Engineer: The target is a SAM-dependent methyltransferase from Cyanobacteriota: MELQIDSNILFRCAYTPSRLIQNQKMNQPTPSSTPLHTQNPLGRFSNRAKDYAHYRPSYPSEAIDCILDGMRSPAEFVVADVGAGTGISARLMAERGVHVWAIEPNAAMRNAATPHPLIEFCDATAEKTHLLDQSVDVVLCCQSFHWFNKPVALEEFHRILKPSGRVALMWNDRNLDDPFTQAYSEIISQAAERQIFDQGDRKSGSVLKHSPLFTNYRTHTLFHTHKLDLTGLLGLALSSSYIPKTGTAYEQLMHDLETLHHQWSQTSPNGTVSLAYQVNLHLADRTHSALA

The starting design is an 85-residue minibinder: MSEKVKVEVDVDEKGRLRMTVFKGDRELEVIFDLDKNEVYVDGELVKFEELLEMIKEFLGAESIVLMLMKQGDKYIVKLVVRGKS

Predicted structure:
């Protein structure tokens, strides 16, 4: 490929050798089973993805600033977003002008993502990213670290991080100390009883804090609100994959949310309600000392 | 004096990924031995941070980003170069 030098030059190649070179040892690619072998239903909802963007809570810009602290030039900054899902956090990074590896083993999730020229989706895991040693500035886990084999993932993160690099673990949760948010969350919980498990109860930075692979462990707690009219509140609730979309449970959910919004919006000048959120951000720096 | 830059990607006789960067009549050959986690520039073993500086100097660039991964038998190679104005 021939490129012109006096502007930004982008070379990208997805290269497959014409002939596979087989290792003499019998080896298999990593375990083949994906937990989800169903077709990606989100690939059909490009218009709904646009609608949900209006009602989705965002991360505070201050959280993104902490993750990217010390960045001198976006053009040289690389983030590995591990457990990237459909790329929501990867896009937030890319919108700051940084380059992103979006690590996501689920093909349905990768295929539902909106393409971005600064984002490269990868079929890989937290435990084995296939990235080069010391090639990324930040490893970011948004709503994801609690799913991983944490000691193995942290070894992989240490391997791929540059010497000055860091890990960022981030959780954005509804703040149940807020009475409206508590009432909303109860309604959602009742409606989603068949969708009962959040495997994320282990949302903790403790393994990172106590890892000898990292130093300078620090946390940031940020609070933010998301204002919604009735249409927005209903849209947000229905955007959850575990919420019933038909039947008596759906009808009860819609009624309960309409009643809740009416009761709580009467003191609002714009006919809105506010959901309260808490962001918990955990940061630690890669050690320079010997890697085991 | 602005020269055209060409990048070629193939594999060498040992099946290692080779990236060759051309600028005018000059070339820089980079070999990635992913099995050994080693990088060679014109046959010399180097660290990844040294590789980036060597490419940057060879191109006369203000900044570069090199992203590389192997996914199955497929490689993704991305080289972004910001030229000096």

Where do they meet?

Analyst: Binder strands 1 and 6 pair with the target's N-terminal stretch, M1 to Y15. Strand 5 lies across target E76, H99, W101 and D123, while binder F32 and F48 meet target L132. Every structure and binding effect here is a model's plausible guess, not a measurement.

Engineer: Binder K78, on strand 6, touches target L10, hydrogen-bonds to the P117 backbone and forms a salt bridge with E120. How does predicted binding shift, if at all, with K78I?

Analyst: It hardly shifts. Isoleucine rests against target R12 and E120, so nonpolar contact may make up for the lost polar bonds. The parent sequence keeps lysine.

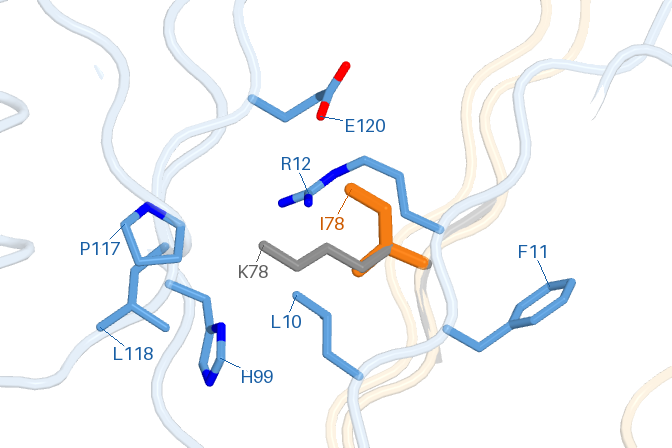
K78I near target L10, R12, P117 and E120, with the old side chain gray, the new one orange and target residues blue. Throughout, dashed lines are the polar contacts of just the one model drawn; the discussion ignores those that don't recur across predictions.

Engineer: Binder K6, on strand 1, grazes target M1 and E2. Is modelled binding lower or higher after K6N?

Analyst: Essentially the same. Asparagine only brushes M1, and the lysine probably contributes little. The change is not kept.

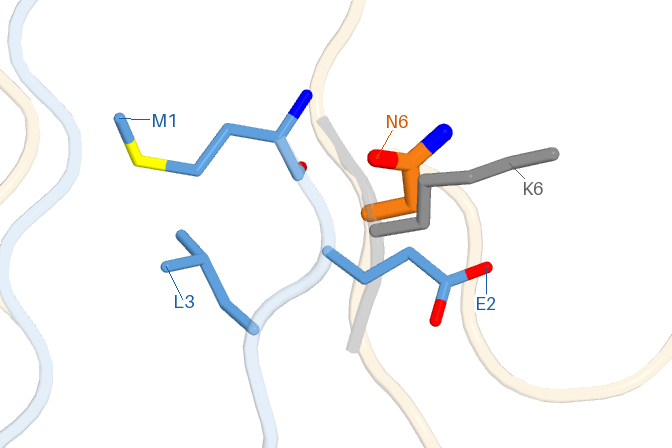
K6N beside target M1, E2 and L3.

Engineer: Binder L59, in the helix, just reaches target I5. Is L59E predicted to bind less well than the parent sequence?

Analyst: No, comparable binding is predicted. Glutamate makes no lasting target contact, and this position seems peripheral. Leucine stays.

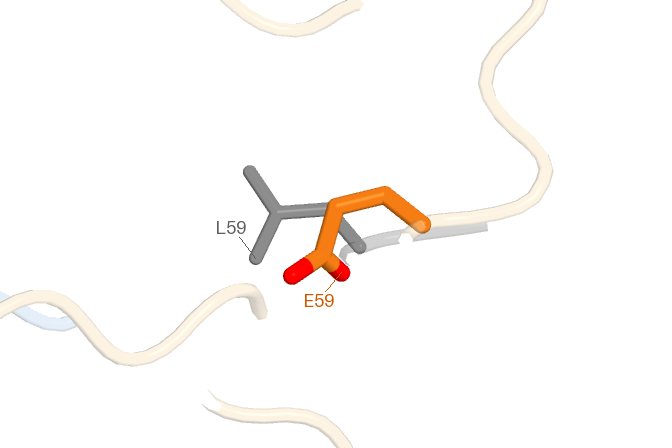
L59E, with no target residue near enough to draw.

Engineer: Binder I64, on strand 5, has marginal contact with target E76. Does I64L shift the prediction?

Analyst: Not appreciably. Leucine is similarly hydrophobic and just as marginal to E76. The parent sequence stands.

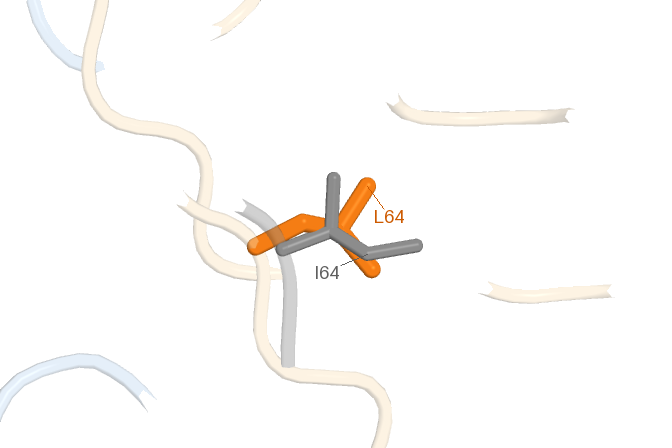
I64L, with no target residue within drawing range.

Engineer: Binder Q71, also on strand 5, rests against target D123. Is computed binding lower or higher after Q71K?

Analyst: Much higher. Lysine forms a salt bridge with D123, hydrogen-bonds to its backbone and touches target H130. Binder K70 also gains a backbone hydrogen bond with H130, though binder N37 loses its hydrogen bond to target D133. A positive charge beside the aspartate probably anchors this end of the strand. Q71K joins the parent sequence.

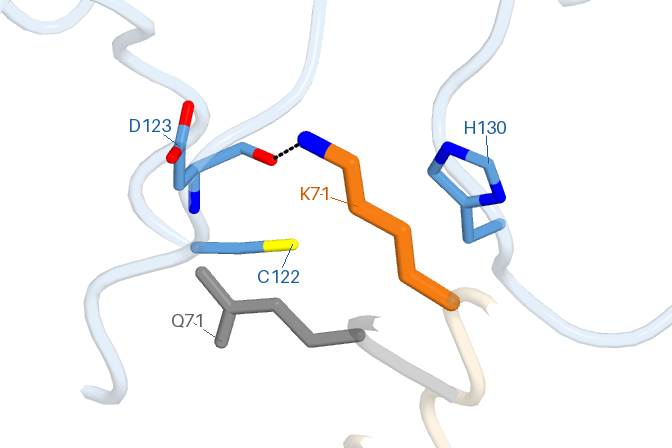
Q71K near target C122, D123 and H130.

Engineer: Binder V5, on strand 1, pairs its backbone with target L3 and touches I5. Would one expect V5Y to bind less well?

Analyst: Yes, weaker binding is expected. Tyrosine keeps those contacts and also leans on L3, but the ring may be too bulky here, so valine stays.

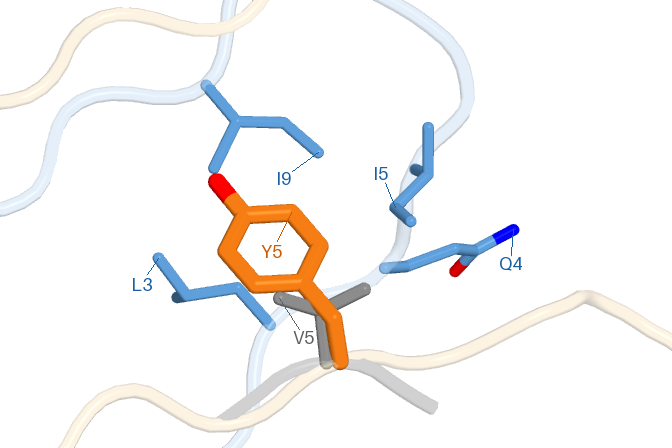
V5Y among target L3, Q4, I5 and I9.

Engineer: Further along that strand, binder V7 sits against target F11. How does modelled binding shift with V7I?

Analyst: Downward. Isoleucine still meets F11 and gains a backbone hydrogen bond with target M1, so the contacts don't explain the drop. The change is discarded.

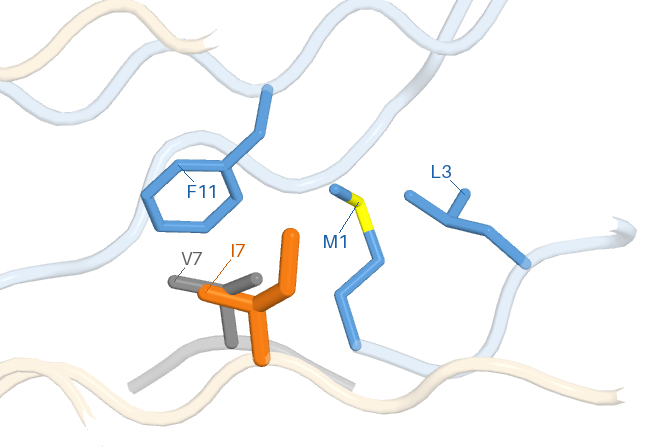
V7I near target M1, L3 and F11.

Engineer: Binder S63, on strand 5, touches target E76. Is predicted binding lower or higher after S63A?

Analyst: Neither. Alanine touches E76 too, suggesting the hydroxyl is dispensable. The parent sequence keeps serine.

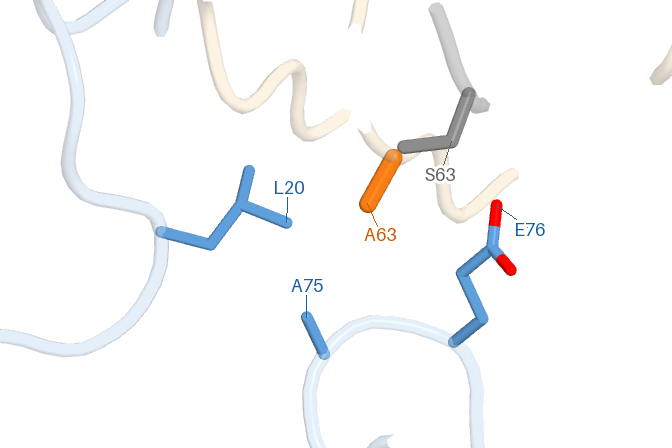
S63A near target L20, A75 and E76.

Engineer: Binder K71 bonds to both the side chain and backbone of target D123, and touches H130. Is K71E expected to bind less well?

Analyst: Yes, far weaker binding is predicted. Glutamate loses those bonds and puts a negative charge beside D123. With lysine also outdoing neutral glutamine, charge pairing is the likely explanation. Lysine stays.

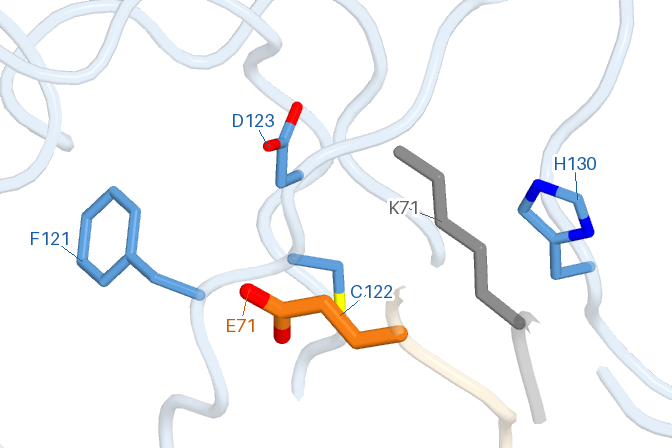
K71E near target C122, D123 and H130.

Engineer: Binder L66, on strand 5, has no consistent target contact. Does L66Q shift predicted binding?

Analyst: It shifts sharply downward. Glutamine makes no consistent contact either, but binder F32 loses target L132 and binder F48 loses target S135. The leucine may support the binder's core and hold those rings in place. The change is dropped.

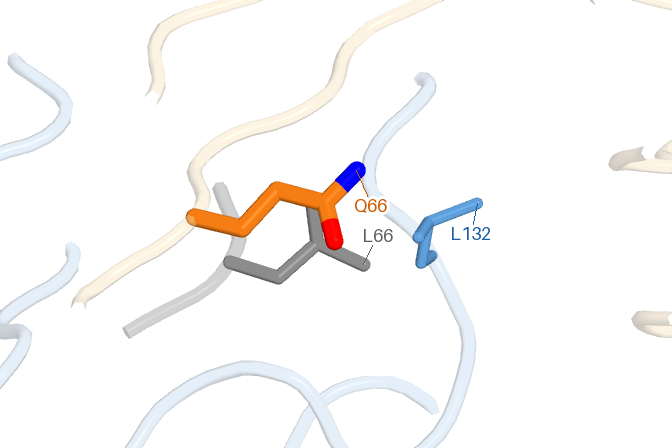
L66Q with target L132.

Engineer: Binder V80, on strand 6, lies against target H99. Is computed binding lower or higher after V80A?

Analyst: Lower. Alanine only skims target I9, L10 and H99, and probably leaves a gap that valine fills. Valine is retained.

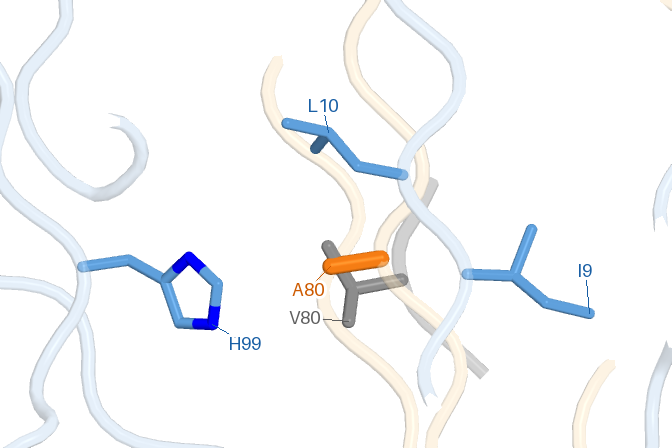
V80A near target I9, L10 and H99.

Engineer: Back to binder K78, with its contacts to target L10, P117 and E120. Would one expect K78R to bind less well?

Analyst: Yes, weaker binding is expected. Arginine keeps the P117 hydrogen bond and the E120 salt bridge, but touches L118 instead of L10. Since uncharged isoleucine is tolerated, fit may matter more than charge here. Lysine stays.

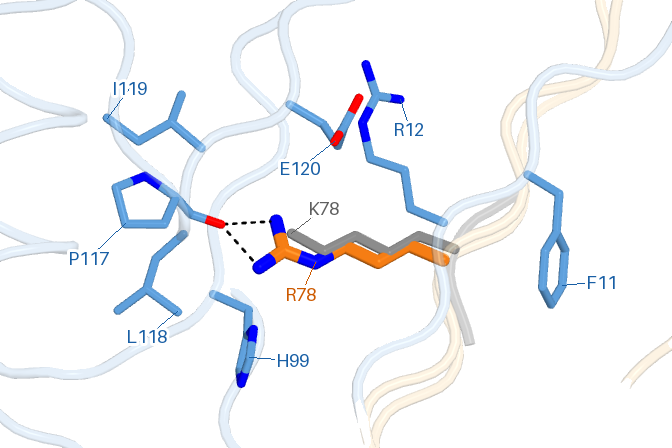
K78R near target R12, P117, L118 and E120.

Engineer: Binder N37, on strand 4, touches target D133. How does modelled binding shift with N37W?

Analyst: Downward. Tryptophan spreads over target H130 to D133 and reaches R159, but binder V81 loses its backbone pairing with target I9. The large ring may nudge the binder out of position, so it is not kept.

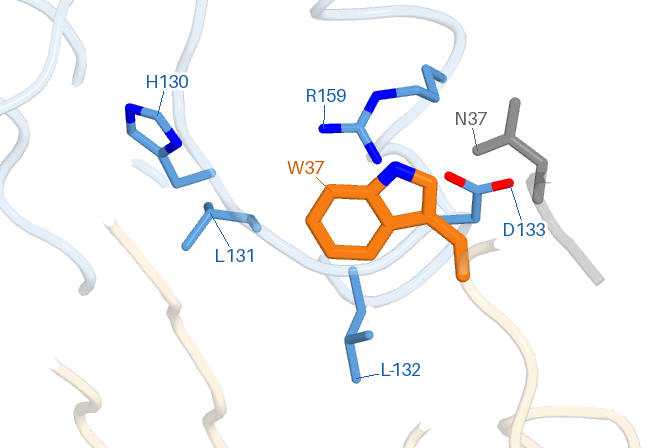
N37W beside target H130 to D133 and R159.

Engineer: Binder K78 still meets target L10, P117 and E120. With K71 now in the parent sequence, is predicted binding lower or higher after K78I?

Analyst: Essentially the same again. Isoleucine contacts target R12 and E120 as before, which supports the idea that this salt bridge is replaceable. The parent sequence is unchanged.

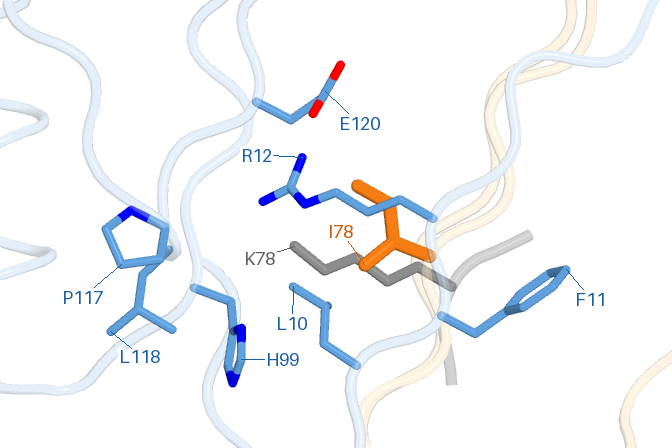
K78I near target L10, R12, P117 and E120.

Engineer: Binder F32, on strand 3, rests on target L132. Is F32H predicted to bind less well than the parent sequence?

Analyst: No, comparable binding is expected. Histidine only grazes L132, but other binder residues around that leucine may be enough to cover it. Phenylalanine stays.

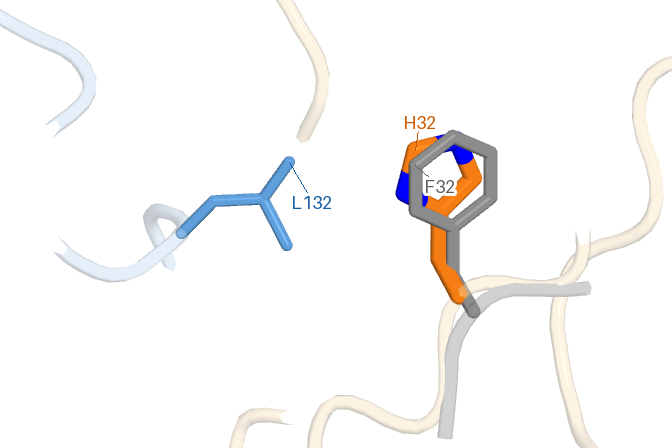
F32H beside target L132.

Engineer: Binder V77, on strand 6, touches target F11 and pairs its backbone with C13. Does V77L shift predicted binding?

Analyst: It shifts upward. Leucine keeps the C13 pairing and gives up the F11 contact, while binder Y75 gains contact with C13. The strands may settle together better, though the contacts alone don't establish why. V77L joins the parent sequence.

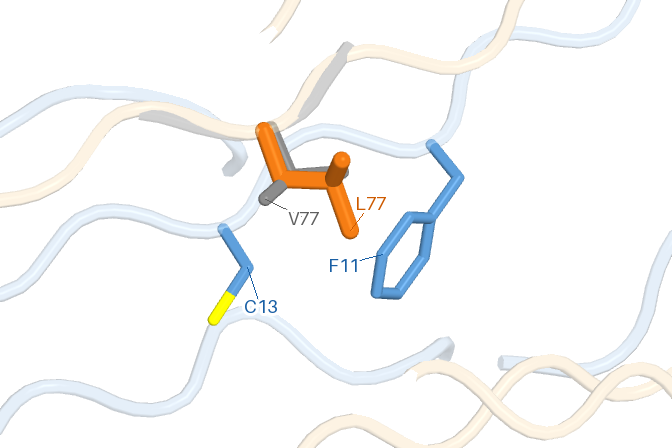
V77L near target F11 and C13.

Engineer: Which design comes out best overall?

Analyst: The one carrying Q71K and V77L, which has a confidently modelled interface and is predicted to bind far better than the start: MSEKVKVEVDVDEKGRLRMTVFKGDRELEVIFDLDKNEVYVDGELVKFEELLEMIKEFLGAESIVLMLMKKGDKYILKLVVRGKS

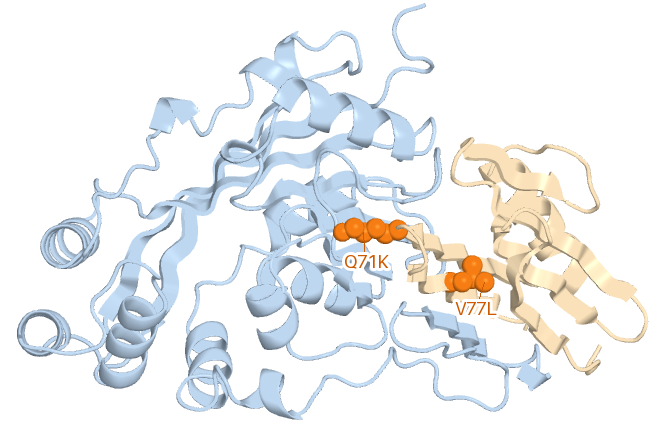
The whole final complex, target pale blue and binder pale orange, with the side chains changed from the start as orange spheres.

Engineer: What does this target want from a binder?

Analyst: The predictions favor backbone pairing along its N-terminal stretch, through binder positions 5, 7, 75, 77, 79 and 81. Binder M67, M69 and I76 cover target W101, and F48 and L68 meet target L132, though no step tests those binder residues.

The clearest predicted preference is lysine at binder 71, opposite target D123. The predictions also favor leucine at 77, valine at 5, 7 and 80, and leucine at 66, probably for the binder's own fold. Position 78 accepts lysine or isoleucine, and 6, 32, 59, 63 and 64 tolerate the changes tried.

They argue against a negative charge at 71, a polar replacement at 66, a smaller side chain at 80, and larger ones at 5, 7, 37 and 78, even where the extra bulk touches more of the target.